# Fitting an antibody Fv to a metal-binding protein

How can one binder satisfy exposed backbone, greasy side chains and acidic groups at once? This site on a metal-binding protein from Alphaproteobacteria presents all three. Every structure and binding outcome here is computed, and none is measured.

Target: MKRNSVKKILRSLSVAALVSLPGLAHAAGPAIEILTTGGCSCCLAWARHLQEQGYATDVRQLPSEEFQRRKLQSGVKPDLASCHTGLIGGYVIEGHVPAREIARLLSERPDAVGLAVPDMPIGSPGMGEGSADAEPYDVLLLRKDGTTQVFARYR

Starting Fv: VH: EVQLQQSGPGLVKPSQTLSLTCAISGDSVSNKYSTWNWIRQSPSRGLEWLGRTYRGRRWYNDYAVSVKSRITINPDTSKNQFSLQLNSVTPEDTAVYYCARIGSDVGFPANNSGFDVWGQGTMVTVSS VL: QAVVTQPASVSGSPGQSITISCTGTSSYEFQLANFSWYQQHPGKAPKLIIYENSLRPSGISYRFSGSKSGNTASLTISGLQAEDEANYYCSSNNFGISFGGGTKVTVL

Predicted complex (target, then binder):
Amino acid sequence: MKRNSVKKILRSLSVAALVSLPGLAHAAGPAIEILTTGGCSCCLAWARHLQEQGYATDVRQLPSEEFQRRKLQSGVKPDLASCHTGLIGGYVIEGHVPAREIARLLSERPDAVGLAVPDMPIGSPGMGEGSADAEPYDVLLLRKDGTTQVFARYR
Amino acid sequence: EVQLQQSGPGLVKPSQTLSLTCAISGDSVSNKYSTWNWIRQSPSRGLEWLGRTYRGRRWYNDYAVSVKSRITINPDTSKNQFSLQLNSVTPEDTAVYYCARIGSDVGFPANNSGFDVWGQGTMVTVSS
Amino acid sequence: QAVVTQPASVSGSPGQSITISCTGTSSYEFQLANFSWYQQHPGKAPKLIIYENSLRPSGISYRFSGSKSGNTASLTISGLQAEDEANYYCSSNNFGISFGGGTKVTVL
Repeated sequence: MKRNSVKKILRSLSVAALVSLPGLAHAAGPAIEILTTGGCSCCLAWARHLQEQGYATDVRQLPSEEFQRRKLQSGVKPDLASCHTGLIGGYVIEGHVPAREIARLLSERPDAVGLAVPDMPIGSPGMGEGSADAEPYDVLLLRKDGTTQVFARYR
Repeated sequence: EVQLQQSGPGLVKPSQTLSLTCAISGDSVSNKYSTWNWIRQSPSRGLEWLGRTYRGRRWYNDYAVSVKSRITINPDTSKNQFSLQLNSVTPEDTAVYYCARIGSDVGFPANNSGFDVWGQGTMVTVSS
Repeated sequence: QAVVTQPASVSGSPGQSITISCTGTSSYEFQLANFSWYQQHPGKAPKLIIYENSLRPSGISYRFSGSKSGNTASLTISGLQAEDEANYYCSSNNFGISFGGGTKVTVL
């Protein structure tokens, strides 16, 4: 009278070689949703600027009332507004913000609404970079209390 | 109620400058939410957008490529008007000329309202 | 330059619906276009009837409707009436402002 069943389960480990296919290129960077009411080419030019810097972009045309409502709800005041609103990483990217500043924002992750370049300054990304008519502009950090701070200066 | 009233000569000689003025009532030429446009219409070319002026961070102009070398559109804030000048005209510039507004409801001159207000039109004949 | 194309004419009988197409030359260039439509009776300035692809200004009959799919905008006039006989122009505002060649609507 002795019950000792030792079940040793030998598991054969089949090593499935994970073959990484070279050249599987995804849009390598994080995705930016870009909201616009349309009527201009500058939003597509800005999206191209971001794509060249490794971001995936999703450009969505909204009716103007919905676009304005979404912009206000995101914390973009009228004097900070531009022709498009980007959404990435929980941040708002208002207007023709250089990809370099988006990367800096996502690296530093300040407790903020996001970034803005008000209006459409000539010479900003998607607005005739390198033009002789280029305008100086600031990239503004949008704080949650509605105030702004210069994040970067462009001459 | 926004209204546009055009003025200017209806006959211009070849090689001279066509000049028209559009007076605005019920809106301001400096309104950041509006753009101020010139459009012409002829039997051979139909409706043709020529250009616009508008106030943003500064005064901006956009001109159609077909006339860019010859056209000037200027605001006059003191008179609440905007003008068209088209240099070196030929008989092919004969048309009805309209001024027109595009209103924007998104806080900058992104066009989403269409040409919602039109002047009465000015028939301009270019002939010797 | 961006170009939009309309049929030269469309006709219909009173009470019918007609549709006028307006097609851009490239889906890329017209991806974000805002199309508008204008009615013009002889001797009059054009009148805005549709903006932002599908919206009607105040005072425009609900018989006029607009839509956009890709690079093609459509204007539909339902319940066709004698006063709808006019020229109709589409306009796009993307990569500059352009007008179609116009469509003569005839009410039979």

Numbering runs sequentially along each chain. Binder residues carry VH or VL, and all others belong to the target.

## VH CDR3 and the VL loops

Trial 1. VH Phe108 grazes Ser82, Cys83 and Met120, while VL Tyr28 hydrogen-bonds to Arg48. Does VH F108L with VL Y28I hold the target more firmly than the starting design does?

Prediction: No, far less firmly. The variant has no reliable pose, and neither edit can be blamed separately.

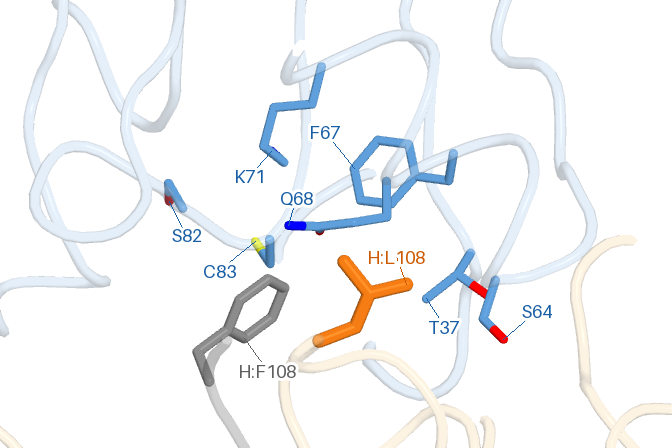
VH F108L, laid onto the earlier pose near Phe67, Ser82 and Cys83, with the old side chain gray, the new one orange and target residues blue. Only one of the repeated predictions is pictured each time, with dashes for its possible hydrogen bonds; the description keeps to bonds found in a majority of the models.

Trial 2. VH F108D replaces the same lightly touching ring, and VL Q31K replaces a glutamine that brushes Leu44 and Gln61. Is this a downgrade from the start?

Prediction: Yes, a large one, again without a dependable pose. Both replacements of VH Phe108 fare badly, suggesting that the ring matters, though each comes with another edit.

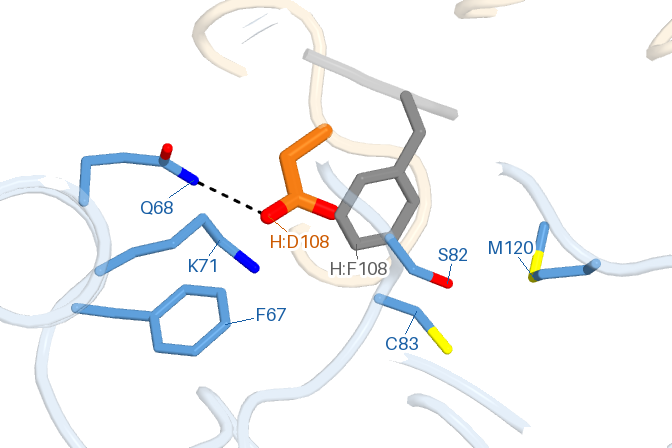
VH F108D near Phe67, Cys83 and Met120.

Trial 3. VL Phe95 rests against Ser41. How does VL F95G affect binding?

Prediction: Positively, most likely, and the edit is kept. VL Gly95 forms a main-chain hydrogen bond with the backbone of Gly39, although VL Leu32 loses its backbone bond to Gln61. Glycine's flexibility may let the loop approach more closely.

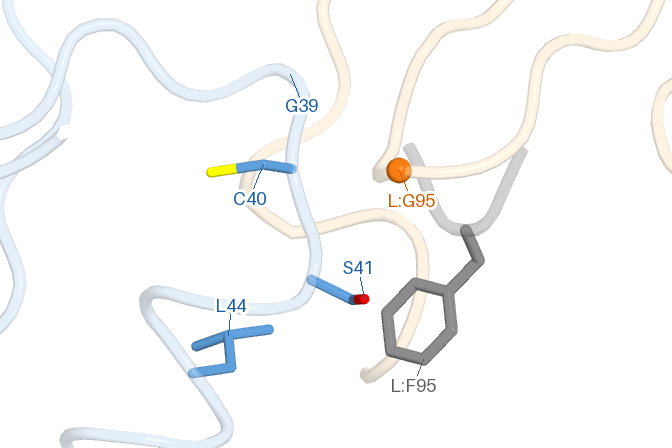
VL F95G beside Gly39 and Ser41.

## VH CDR2 and VL CDR2

Trial 4. VH Arg58 lies against Glu135 in a salt bridge. Which binds more strongly, VH R58V or the best design so far?

Prediction: The best design so far. Valine makes no lasting contact, VH Tyr60 lets go of Glu135, and VH Arg57 leaves Pro121. The salt bridge probably helps position its neighbours.

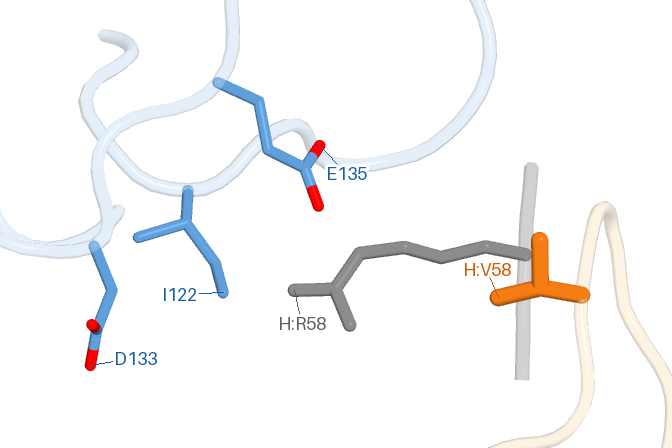
VH R58V near Ile122, Asp133 and Glu135.

Trial 5. VL Glu52 sits against Ser64, hydrogen-bonding to its side chain and backbone. Would VL E52D make the binder better?

Prediction: Probably not; it looks far worse, and no trustworthy pose emerges. Aspartate keeps the charge but is one carbon shorter, so reach seems to matter here.

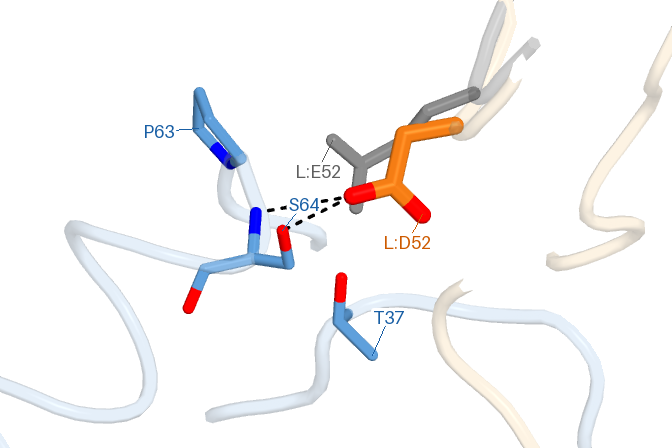
VL E52D near Thr37, Pro63 and Ser64.

Trial 6. VH Gly56 has no stable contact with the target. Could VH G56R cost the binder some grip?

Prediction: No, the grip tightens, and the edit carries forward. The arginine lies against Asp119 and forms a salt bridge with it, which likely outweighs the lost contact between VL Asn34 and Gly39.

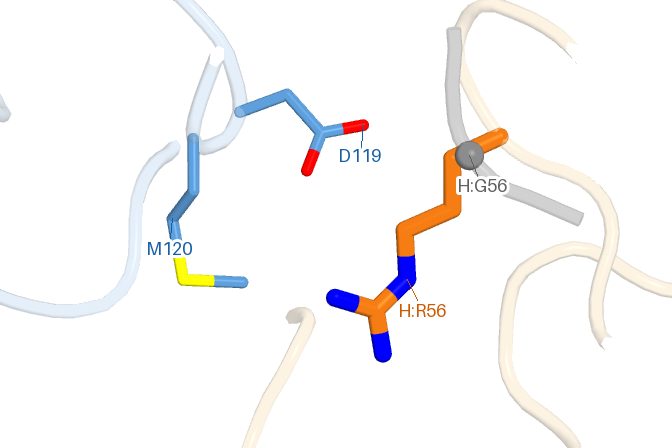
VH G56R beside Asp119 and Met120.

## Around the target's Gly39 loop

Trial 7. VL Leu32 contacts Thr36, Leu44, Val59 and Gln61, and pairs backbones with Gly39. Does VL L32W leave the target more firmly bound?

Prediction: No, less firmly. Tryptophan keeps those contacts except Thr36, while VL Tyr28 loses Arg48 and VL Asn93 loses Gly39. The larger ring may fit poorly among its present neighbours.

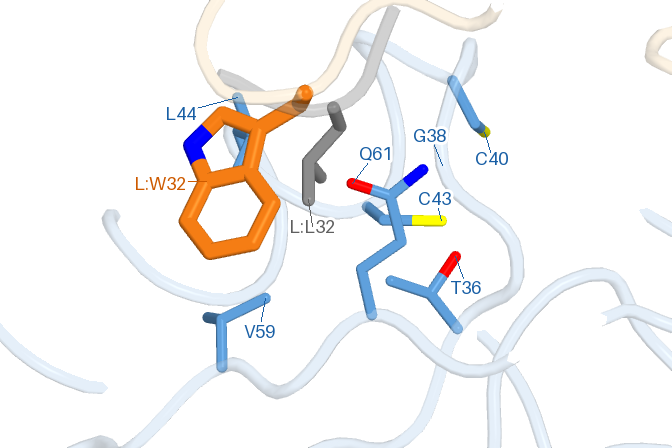
VL L32W among Thr36, Leu44, Val59 and Gln61.

Trial 8. VL Asn94 shares a backbone-to-backbone hydrogen bond with Ser41. Should VL N94F count as a downgrade from the best design so far?

Prediction: Yes, a downgrade. The ring meets Gly39 and Ser41, but that bond disappears. VL Leu32 regains its bond to Gln61 yet leaves Thr36, VL Tyr28 loses Arg48, and VH Tyr60 stops resting on Glu135. In this setting, the gains apparently fall short of the losses.

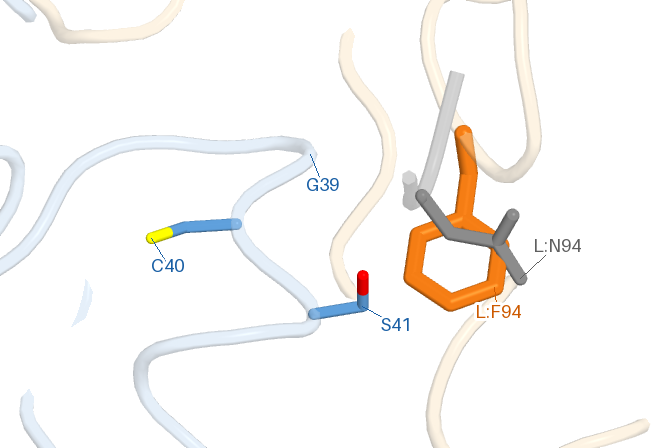
VL N94F beside Gly39, Cys40 and Ser41.

Trial 9. VH Asn112 touches Thr37 and hydrogen-bonds to it. What is the impact of VH N112T?

Prediction: Negligible, most likely, so asparagine stays. Threonine keeps the contact without the bond. New packing of VH Phe108 against Phe67 and VL Gln31 against Leu44 may compensate.

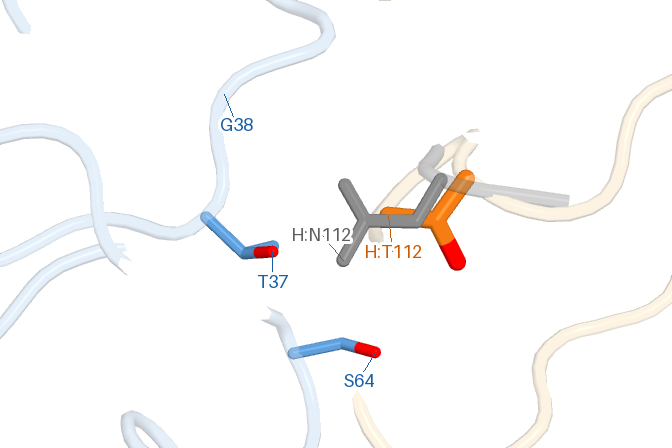
VH N112T near Thr37, Gly38 and Ser64.

Trial 10. VL Gln31 skims Leu44 and Gln61, which VL Leu32 contacts along with Thr36, Gly39 and Val59. How does VL Q31F with VL L32W rank against the best design so far?

Prediction: The best design so far binds more strongly. VL Phe31 only brushes Gln61, and the losses of trial 7 recur. VL Asn34 also trades its bond to Thr37's backbone for contact with Gly38. This phenylalanine seemingly cannot offset the tryptophan.

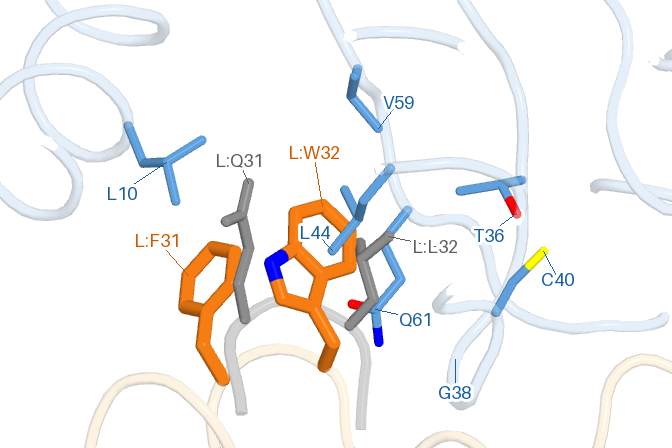
VL Q31F and VL L32W near Leu44, Val59 and Gln61.

Trial 11. VL Leu32 still nestles by Leu44 and Val59, and VL Asn94 still bonds to Ser41's backbone. Would VL L32W with VL N94F improve the binder?

Prediction: Probably, yes, and both are kept. VL Trp32 contacts Leu44, Val59 and Gln61 and retains the Gly39 bond, while VL Phe94 now reaches Leu44 as well as Gly39 and Ser41. Each edit hurts alone, so the rings plausibly support each other around Leu44. The gain comes despite VL Tyr28 losing Arg48, VL Asn34 losing its Thr37 bond and VL Asn93 losing Gly39.

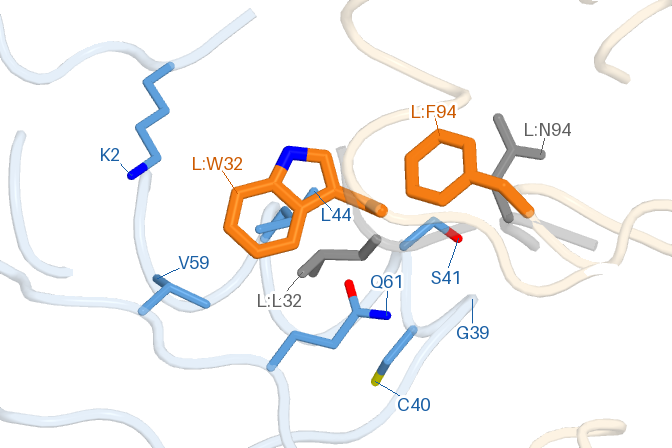
VL L32W and VL N94F near Gly39, Ser41, Leu44 and Val59.

Trial 12. VL Tyr28 now only grazes Leu44, while VL Trp32 covers Leu44, Val59 and Gln61. Could VL Y28E with VL W32F weaken the grip?

Prediction: Yes, the grip loosens. Glutamate finds no steady partner, phenylalanine keeps the tryptophan's contacts, and VH Asn112 loses a bond to Gly38's backbone. The smaller ring may fill the space less well, but the new charge could also be responsible.

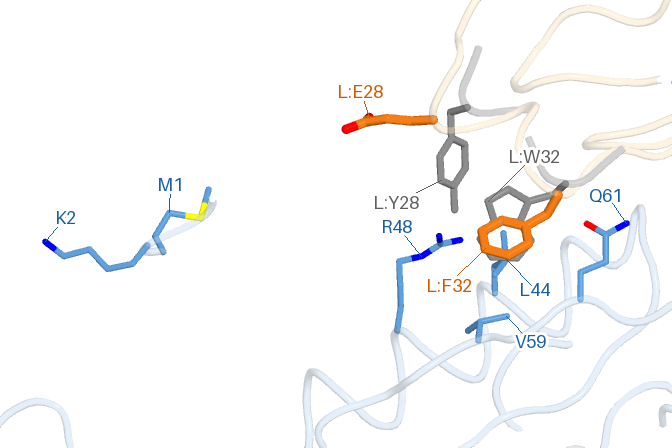
VL Y28E and VL W32F near Leu44, Arg48, Val59 and Gln61.

## The edges of the interface

Trial 13. VH Asn111 makes no consistent contact, and VL Gln31 just reaches Gln61. Does VH N111G with VL Q31F give a firmer hold than the best design so far?

Prediction: Yes, firmer, and both edits stay. VH Gly111 remains without a partner, the backbone of VL Phe31 bonds to Gln61, and VH Arg57 gains a salt bridge with Asp79. The loops may settle differently, though neither edit can take sole credit.

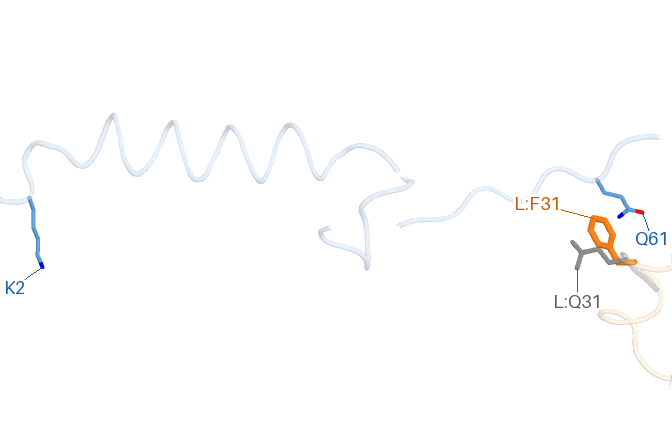
VL Q31F near Lys2 and Gln61.

Trial 14. VH Tyr60 leans on Asp119, and VH Val106 on Ser64 and Gln68. Is VH Y60R with VH V106G a downgrade?

Prediction: No, essentially a lateral move, and it is not kept. Arginine retains the contact and adds salt bridges to Asp119 and Glu135, while glycine merely skims Gln68. Added charge pairing and lost packing may cancel.

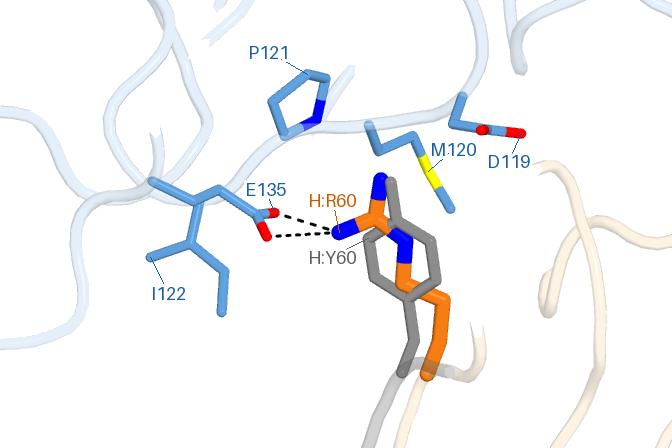
VH Y60R near Asp119, Ile122 and Glu135.

Trial 15. VL Ser54 has no regular partner on the target. What does VL S54L do to binding?

Prediction: Very little, most likely, so serine stays. VH Phe108 gains contacts with Ser82 and Asp119, but the leucine makes none, probably because it lies too far away.

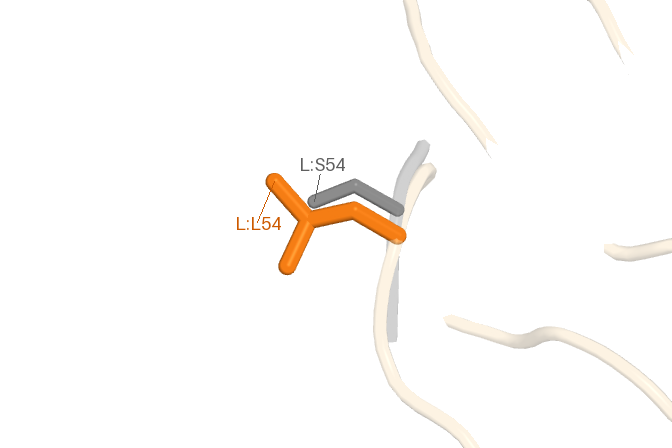
VL S54L, with no target residue close enough to draw.

## The whole interface

The best design overall comes from trial 13 and is predicted to bind far better than the start. It carries VH G56R and N111G, with VL Q31F, L32W, N94F and F95G.

Final Fv: VH: EVQLQQSGPGLVKPSQTLSLTCAISGDSVSNKYSTWNWIRQSPSRGLEWLGRTYRRRRWYNDYAVSVKSRITINPDTSKNQFSLQLNSVTPEDTAVYYCARIGSDVGFPAGNSGFDVWGQGTMVTVSS VL: QAVVTQPASVSGSPGQSITISCTGTSSYEFFWANFSWYQQHPGKAPKLIIYENSLRPSGISYRFSGSKSGNTASLTISGLQAEDEANYYCSSNFGGISFGGGTKVTVL

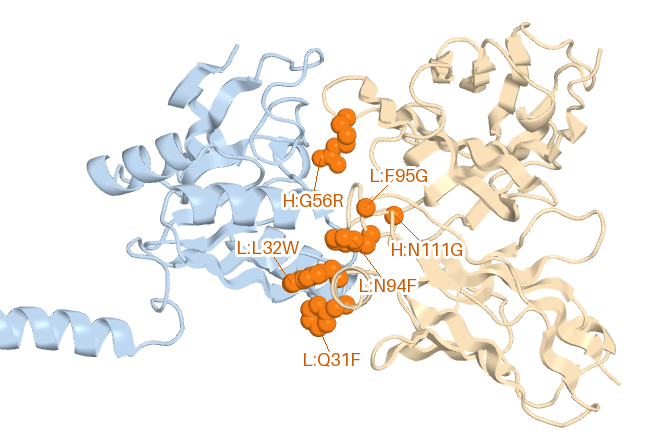
The final complex, with the target pale blue, the binder pale orange and side chains that differ from the start as orange spheres.

At the target's acidic patch, the predictions favor arginines: VH Arg56 for Asp119, VH Arg57 for Asp79 and VH Arg58 for Glu135. Around Leu44, they favor the aromatic pair VL Trp32 and VL Phe94, with a small, flexible VL Gly95 alongside. Polar contacts complete the modelled interface, with VL Glu52 reaching Ser64, VH Asn112 bonding to Thr37 and Gly38, and the VL CDR1 backbone meeting Gly39 and Gln61.

The predictions argue against shortening VL Glu52, removing the VH Arg58 salt bridge, or introducing either ring of the aromatic pair alone. More tentatively, because those edits come only in pairs, they also favor leaving VH Phe108 in place.